# Substitutions in a minibinder against L-ectoine synthase

The target is L-ectoine synthase from Sporosarcina pasteurii.

Target sequence: MIVRTIDEIIGTENEVESDTWTSRRLLLEKDGMGFSFHETIIYAGTETHIHYQNHLEAVYCVGGDGEIETVSDGKVYPIQDGTMYALDQHDEHYPRGGKTDMRLICTFNPPLVGTETHDENGVYPLLSKQPVGK

Starting binder: SLIQKFRAQLEDLARKIAMKKIKLKESKAELKRVLADRGMDPEEQDYEIAVLQSEIRRLSLFIRRLKKKYNRVTRQLAAAIAASQ

Predicted complex (target, then binder):
């Protein structure tokens, strides 16, 4: 039985922050579940470039607003609470926070080890003023 | 040791709180500047205000949670010290 709270995660090595997002890792590869499980906040007014080449990801939005753009076809999907999206083709994409932070529950198969965002996953935060109209 | 672990956690939490307080102060100052900017395009101004307000709310919440955890780890450290006696 594994039970963890966000209070246990906050301020530890399992809370990873960037300029555009925060990831709180509740389950990782070392936990042996066959998937990882994360709470992620995509900050309002930000854009992040993500390509998980070796993992499938399913995401559920529990609050806030934003969008996902898929690189392969340039389609843009609005995201709000109750929206699920799944990167079933290892989709290269841009999650964007809207006027409010997107609060997400993320699952990965196979699980993340926890170091991919620094070295191997191609996460490139874009810290800029938002264009007019966004 | 458990005591050393809790002490290290408190140091790290204090540093994170301090950094977020700096960012919060900067965001509040920027919001004040944007609110006072009479030359900014109104649509751009409304968007920037909304984003800055979200950032301020997020930082305030993060600081509150980190302070709560700081207090909890302080109590854990005290209990560990008492148990070692």
């Amino acid at each position: 039985m594994i039970v963890r709270t966000i209070d246990e995660i906050i301020g530890t090595e399992n809370e990873v922050e960037s300029d555009t997002w925060t990831s709180r890792r509740l389950l990782l590869e070392k936990d042996g579940m066959g998937f990882s499980f994360h709470e992620t906040i995509i900050y309002a007014g930000t854009e992040t470039h993500i390509h998980y080449q070796n993992h499938l990801e399913a995401v559920y939005c529990v609050g806030g607003d934003g969008e996902i753009e898929t690189v392969s076809d340039g389609k843009v999907y609005p995201i709000q609470d109750g929206t699920m999206y799944a990167l079933d083709q290892h989709d290269e994409h841009y999650p964007r926070g809207g006027k409010t932070d997107m609060r997400l529950i993320c699952t990965f198969n196979p699980p993340l080890v926890g170091t991919e965002t620094h070295d191997e996953n191609g996460v490139y935060p874009l810290l800029s003023k938002q264009p007019v109209g966004k | 040791s458990l005591i050393q672990k809790f002490r290290a956690q408190l140091e790290d939490l204090a540093r994170k709180i301090a950094m977020k307080k700096i960012k919060l102060k900067e965001s509040k100052a920027e919001l004040k500047r944007v609110l006072a900017d009479r030359g900014m395009d109104p649509e751009e101004q409304d968007y920037e205000i909304a984003v800055l307000q979200s950032e301020i709310r997020r930082l305030s919440l993060f600081i509150r949670r980190l302070k709560k955890k700081y207090n909890r780890v302080t109590r854990q450290l005290a209990a560990a010290i008492a148990a070692s006696q």

All structures and binding effects described here come from computation, and none has been measured.

## Step 1: Leu13Ser and Arg58Glu

Problem: Binder Leu13, in helix 1, grazes target Gly11. Binder Arg58, in helix 2, rests against target Tyr43 and Asp101 and forms a salt bridge with the latter. What follows from serine at 13 and glutamate at 58?

Solution: The calculation strongly disfavors the pair, so the starting sequence remains the working design. No reliable pose emerges. Glutamate would plausibly repel target Asp101, though the serine may share the blame.

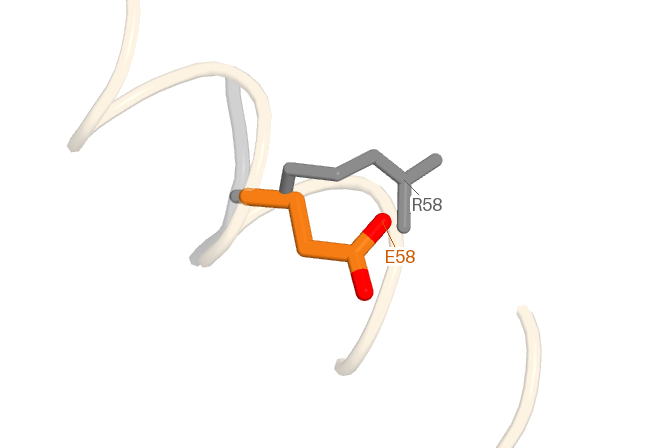
Arg58Glu, with the old binder laid onto the new pose and no target residue drawn; close-ups show old side chains in gray, new ones in orange and target residues in blue. Each close-up shows one of several predicted models, with close polar atoms joined by dashes; the description keeps to bonds found in a majority of the models.

## Step 2: Glu43Thr

Problem: Binder Glu43, in helix 2, has no lasting contact with the target. Does a smaller, neutral threonine matter here?

Solution: Predicted binding is about the same, and Glu43 stays. Threonine finds no steady partner either. Elsewhere, binder Glu30 gains a salt bridge to target Lys134, without evident benefit.

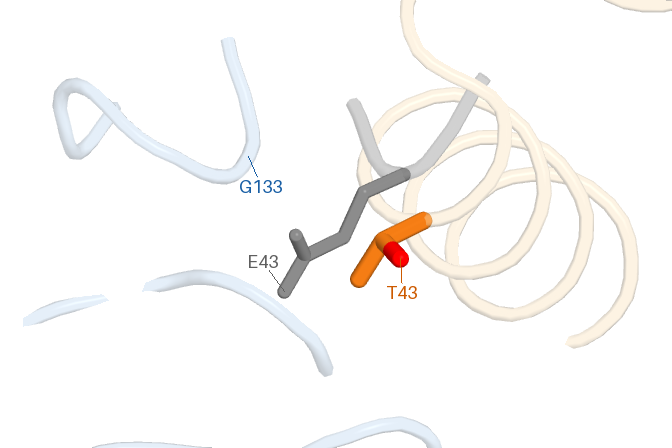
Glu43Thr beside target Gly133.

## Step 3: Ser54Ala

Problem: Binder Ser54, in helix 2, hydrogen-bonds to the backbone of target Lys99. What happens when alanine removes its hydroxyl?

Solution: The calculation is essentially indifferent, and the working design stands. Alanine lightly touches target Ala44, Lys99, Thr100 and Asp101, while binder Asp46 gains a salt bridge to that lysine. The hydrogen bond seems dispensable, or its loss is offset.

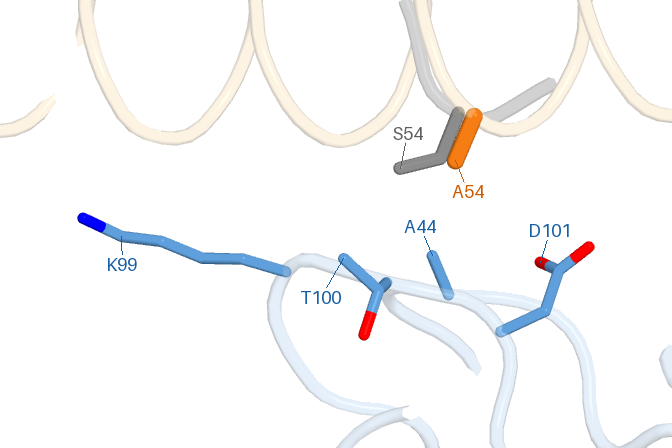
Ser54Ala among target Ala44, Lys99, Thr100 and Asp101.

## Step 4: Glu48Asp and Arg58Ile

Problem: In binder helix 2, Glu48 has no steady partner, while Arg58 engages target Tyr43 and Asp101. How do a shorter acid at 48 and a hydrophobic isoleucine at 58 fare?

Solution: This variant is predicted to bind far worse and is dropped. It cannot be placed confidently on the target. Both replacements of Arg58 end this way, suggesting that its reach and positive charge matter, although neither is tested alone.

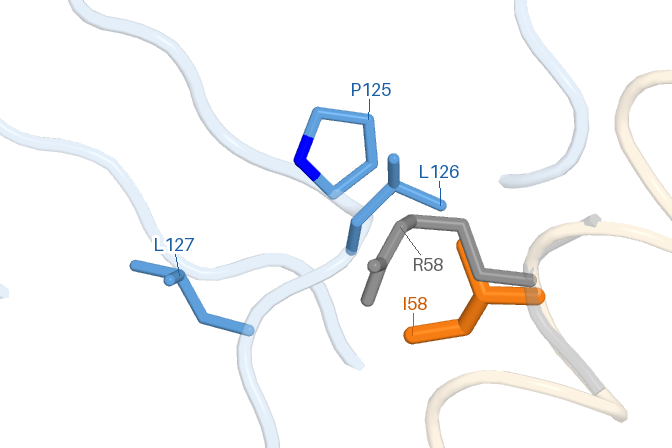
Arg58Ile, with the old binder laid onto the new pose, near target Pro125, Leu126 and Leu127.

## Step 5: Tyr47Leu and Arg57Asn

Problem: On binder helix 2, Tyr47 lies against target Lys99 and Arg57 brushes target Thr100. What do leucine at 47 and asparagine at 57 change?

Solution: Little changes in the prediction, and neither is kept. Leucine only grazes target Lys99, and asparagine makes no steady contact. A nonpolar side chain without a ring appears adequate at 47.

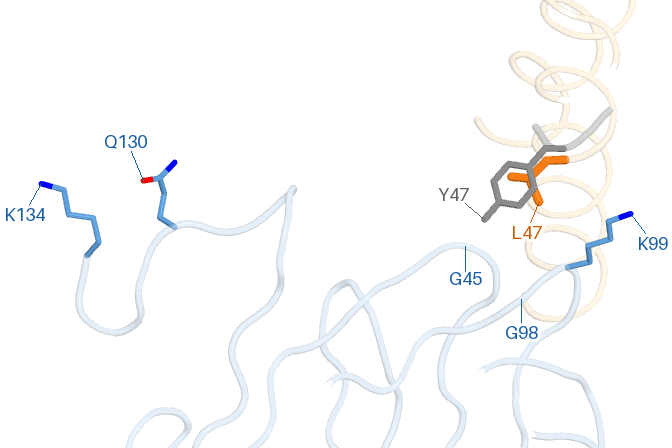
Tyr47Leu with target Gly45, Gly98, Lys99, Gln130 and Lys134.

## Step 6: Lys69Asn

Problem: Binder Lys69, farther along helix 2, hydrogen-bonds to the target backbone at Asp7, Glu8 and Ile10. How does a shorter, uncharged asparagine compare?

Solution: The two come out about level in the calculation, so lysine remains. Asparagine keeps only the bond to target Ile10. The other bonds may be worth little, or new contacts, including a salt bridge from binder Glu55 to target Lys129, may compensate.

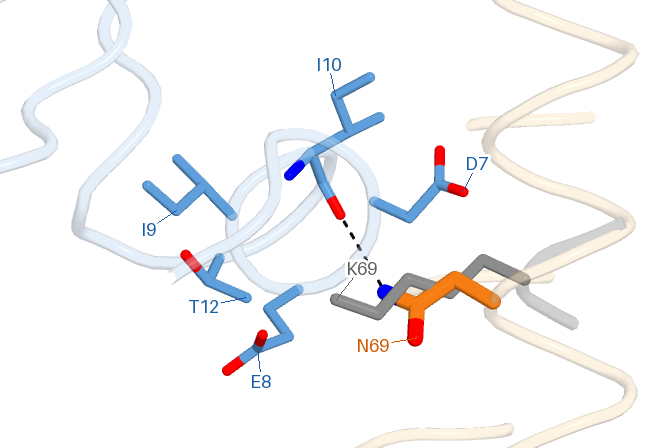
Lys69Asn near target Asp7, Glu8, Ile9, Ile10 and Thr12.

## Step 7: Tyr47Gln

Problem: Binder Tyr47 leans on target Lys99. What if a flexible, polar glutamine takes its place?

Solution: Glutamine is disfavored by the calculation and set aside. It contacts target Val132 instead, hydrogen-bonding to its backbone. That bond apparently cannot replace nonpolar surface near target Lys99, whose side chain is hydrocarbon for most of its length.

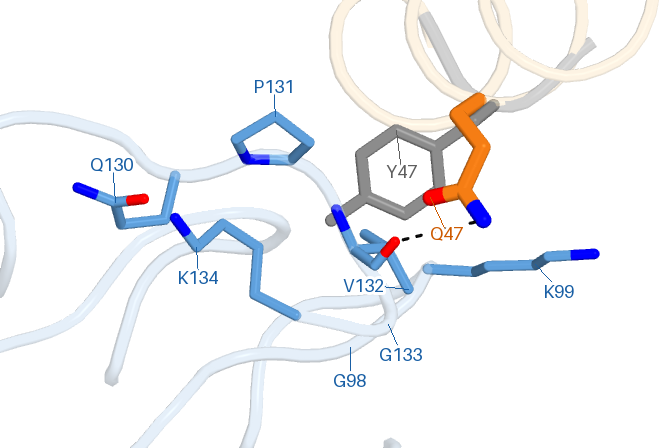
Tyr47Gln with target Gly98, Lys99 and Gln130 through Lys134.

## Step 8: Tyr47Asp and Leu66Ser

Problem: Binder Tyr47 contacts the positively charged target Lys99, and binder Leu66, in helix 2, skims target Ile10 and Gly11. What comes of aspartate at 47 with serine at 66?

Solution: Predicted binding is far worse, and both are discarded. Aspartate does form a salt bridge with target Lys99, and serine just reaches target Ile10. However, binder Ala50 and Phe62 lose their packing against target Lys99 and Ile41, respectively. An exposed charge pair probably repays little of the nonpolar surface removed, though the two substitutions cannot be judged separately.

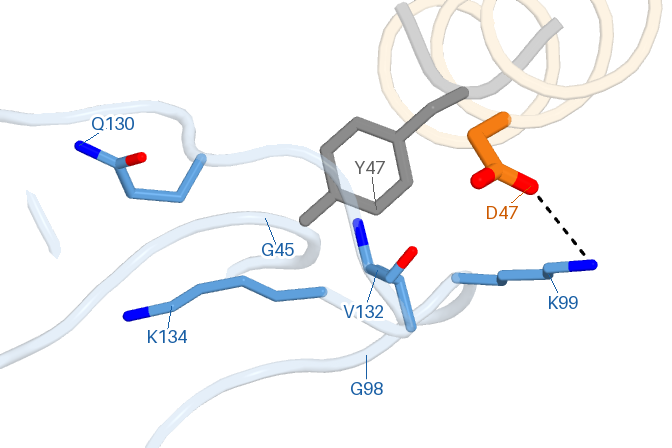
Tyr47Asp with target Gly45, Gly98, Lys99 and Val132.

## Step 9: Tyr47Phe and Leu66Tyr

Problem: Binder Tyr47 sits against target Lys99, and binder Leu66 just meets target Ile10 and Gly11. What comes of phenylalanine at 47 with tyrosine at 66?

Solution: The calculation favors this pair, which enters the working design. Phenylalanine covers target Gly45, Gly98 and Lys99. Tyrosine lies against target Ile10 and Glu15 and hydrogen-bonds to the latter, while binder Lys16 loses its bond to the backbone of target Gly11. Glycines leave backbone exposed for a flat ring to rest on, and tyrosine combines packing with a polar tip, so either substitution could supply the gain.

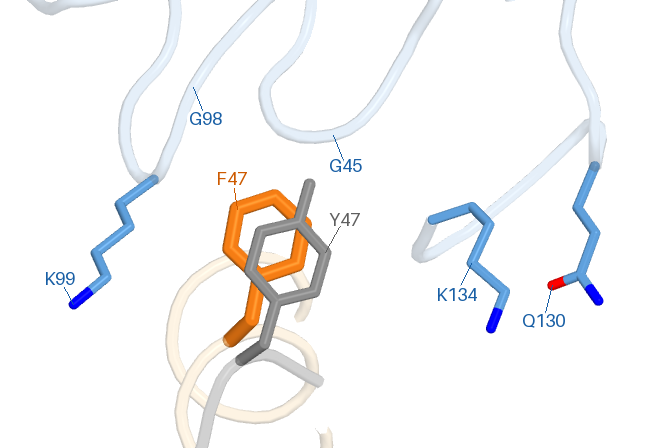
Tyr47Phe with target Gly45, Gly98, Lys99, Gln130 and Lys134.

## Step 10: Val51Gln and Tyr66Lys

Problem: Binder Val51, in helix 2, nestles against target Ala44 and Gly45, while binder Tyr66 engages target Ile10 and Glu15. How do glutamine at 51 and lysine at 66 perform?

Solution: They are heavily disfavored by the calculation and are not carried forward. With no trustworthy pose, the cause is uncertain. Glutamine may be too long and polar for the valine's site, and lysine gives up the ring at 66.

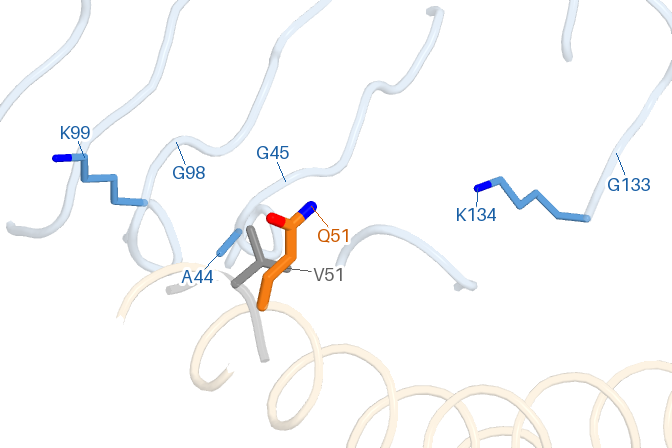
Val51Gln with target Ala44, Gly45, Gly98 and Lys99.

## Step 11: Arg65Gln

Problem: Binder Arg65, in helix 2, sits close to target Arg24, another positive charge. What does a neutral glutamine do here?

Solution: The variant is predicted to bind slightly better and becomes the working design. Glutamine hydrogen-bonds to target Arg24 and rests on target Ile10, probably turning a repulsion into an attraction. Binder Lys16 and Lys69 lose some packing, which may limit the gain.

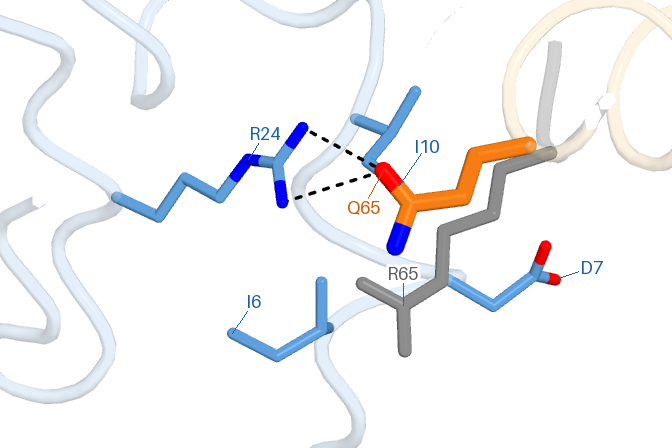
Arg65Gln near target Ile6, Asp7, Ile10 and Arg24.

## Step 12: Lys16Trp, Glu48Tyr and Ala50Glu

Problem: Binder Lys16, in helix 1, now forms a salt bridge with target Glu15. In binder helix 2, Glu48 lacks a steady partner and Ala50 touches target Lys99. What is the effect of tryptophan, tyrosine and glutamate, respectively?

Solution: The calculation shows no real preference, and none is adopted. Tryptophan meets target Glu17, tyrosine meets target Lys129, and glutamate stays against target Lys99. Meanwhile, binder Gln65 leaves target Ile10 and binder Tyr66 loses a hydrogen bond to target Glu17, so gains and losses may cancel.

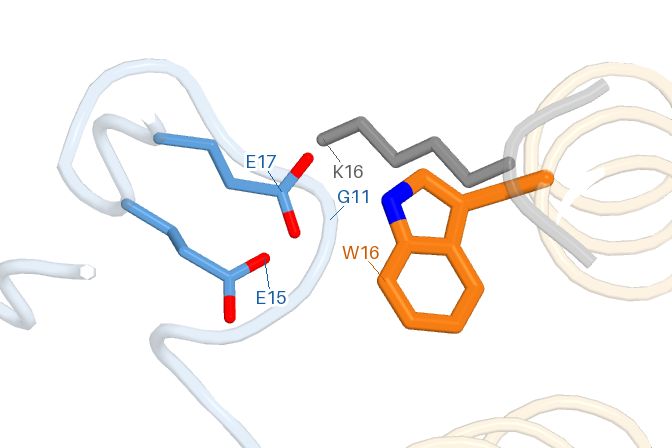
Lys16Trp with target Gly11, Glu15 and Glu17.

## Step 13: Ser54Ala

Problem: Binder Ser54 still bonds to the backbone of target Lys99. How does alanine fare now that the binder carries Phe47, Gln65 and Tyr66?

Solution: Once again predicted binding hardly moves, and the working design is unchanged. Alanine makes the same light contacts as in step 3, reinforcing the inference that the hydroxyl is optional.

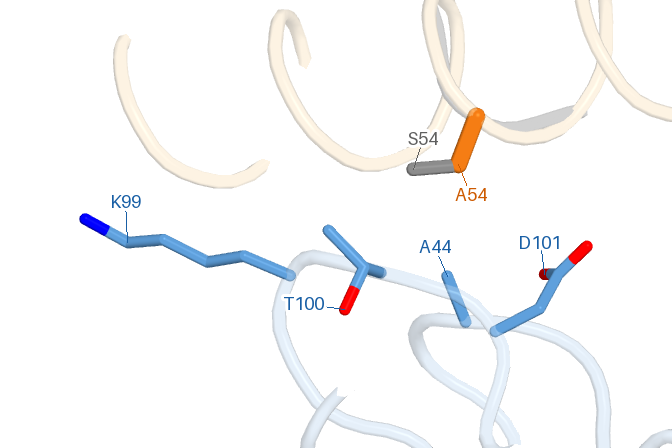
Ser54Ala beside target Ala44, Lys99, Thr100 and Asp101.

## Step 14: Lys20His

Problem: Binder Lys20, in helix 1, forms a salt bridge with target Glu17. What happens with histidine, which is usually uncharged?

Solution: The computed result is close to a tie, and lysine is retained. Histidine hydrogen-bonds to target Glu17, while binder Lys16 picks up a salt bridge to the same residue, perhaps covering for the lost charge.

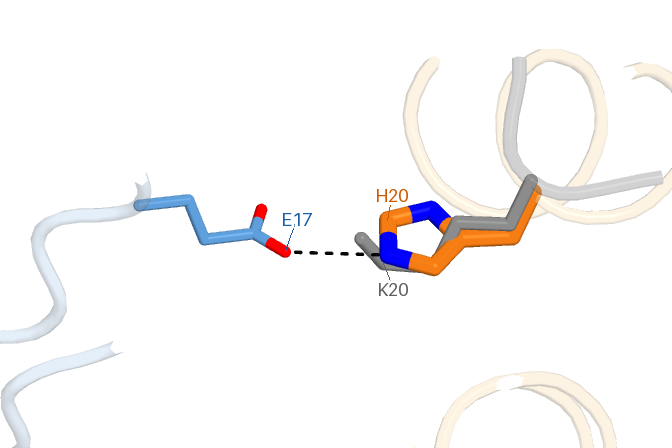
Lys20His beside target Glu17.

## Step 15: Ser27Thr, Phe62Asn and Tyr66Leu

Problem: Binder Ser27, in helix 1, has no steady target contact. In binder helix 2, Phe62 lies against target Thr22 and Ile41, and Tyr66 engages target Ile10, Glu15 and Glu17. What do threonine, asparagine and leucine, respectively, bring?

Solution: The trio is predicted to bind worse and is left behind. Threonine finds no partner, asparagine only brushes target Glu17 and Arg24, and leucine keeps just target Ile10. Binder Gln65 also loses its bond to target Arg24. Removing the two rings is the likely cause, though their shares are unknown.

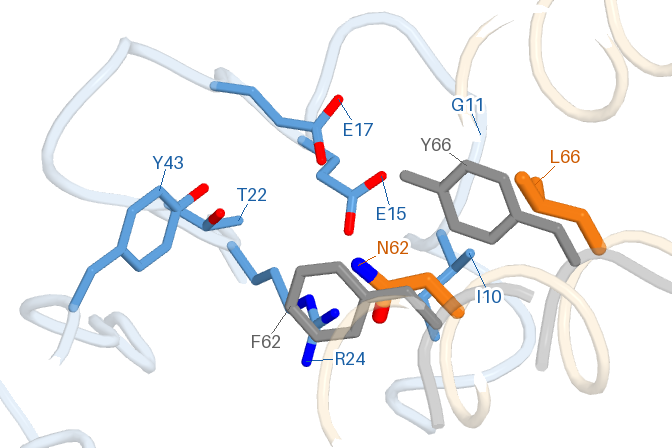
Tyr66Leu and Phe62Asn with target Ile10, Gly11, Glu15, Glu17, Thr22, Arg24 and Tyr43.

## Step 16: Leu13Ile, Ser54Ala and Lys69Ala

Problem: Binder Leu13 grazes target Gly11. Binder Ser54 bonds to the target backbone at Lys99, as binder Lys69 does at Asp7 and Ile10. What results from isoleucine at 13 and alanines at 54 and 69?

Solution: This combination is favored by the calculation and becomes the working design. Isoleucine settles against target Gly11, binder Ala69 rests on target Ile10, and binder Ala54 makes only light contacts. Binder Phe62 and Arg72 gain packing against target Tyr43 and Glu8, respectively. Since Ser54Ala alone is neutral, closer nonpolar contact at 13 or 69 is a plausible explanation, but neither substitution is isolated.

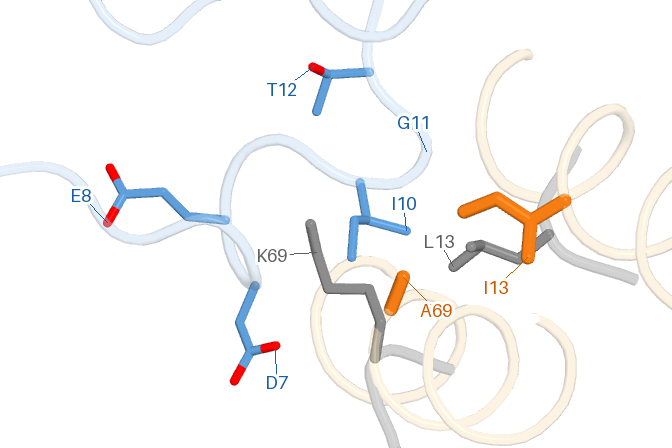
Lys69Ala and Leu13Ile with target Asp7, Glu8, Ile10, Gly11 and Thr12.

## The resulting design

The best design overall is that of step 16, carrying Leu13Ile, Tyr47Phe, Ser54Ala, Arg65Gln, Leu66Tyr and Lys69Ala. It is predicted to bind far better than the start, with a confidently modelled interface.

Final binder: SLIQKFRAQLEDIARKIAMKKIKLKESKAELKRVLADRGMDPEEQDFEIAVLQAEIRRLSLFIRQYKKAYNRVTRQLAAAIAASQ

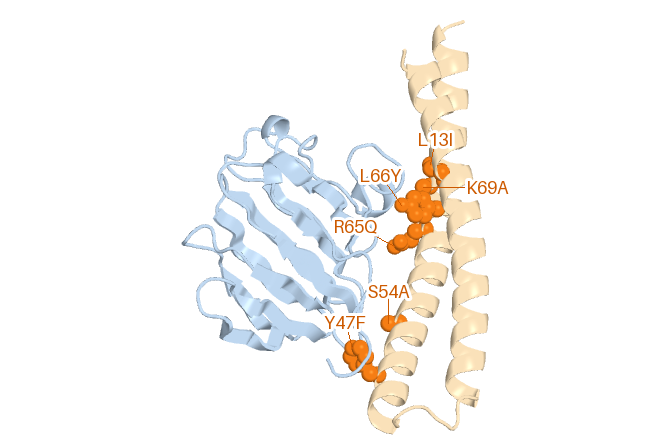
The whole final complex, with the target in pale blue, the binder in pale orange and side chains that differ from the start as orange spheres.

## What this target wants from a binder

The predictions favor an interface carried mainly by binder helix 2. Arg58 pairs with target Asp101, Phe47 and the compact Val51 cover the target surface around Gly45, and Phe62 lies on target Ile41 and Tyr43. Binder Tyr66 joins packing on target Ile10 with hydrogen bonds to target Glu15 and Glu17. Much of this evidence comes from combined substitutions, whereas the slight preference for neutral glutamine at 65, opposite target Arg24, is seen on its own.

Helix 1 adds Ile13 against target Gly11, and Lys16 and Lys20 against target Glu17. The calculation tolerates histidine at binder position 20, serine or alanine at 54, and shorter side chains at 69.

It disfavors variants that replace Arg58, put glutamine or aspartate at 47, or trade the packing side chains at 51, 62 and 66 for polar ones without a ring. In these predictions, an added salt bridge or hydrogen bond is no assurance of better binding when nonpolar contact is given up.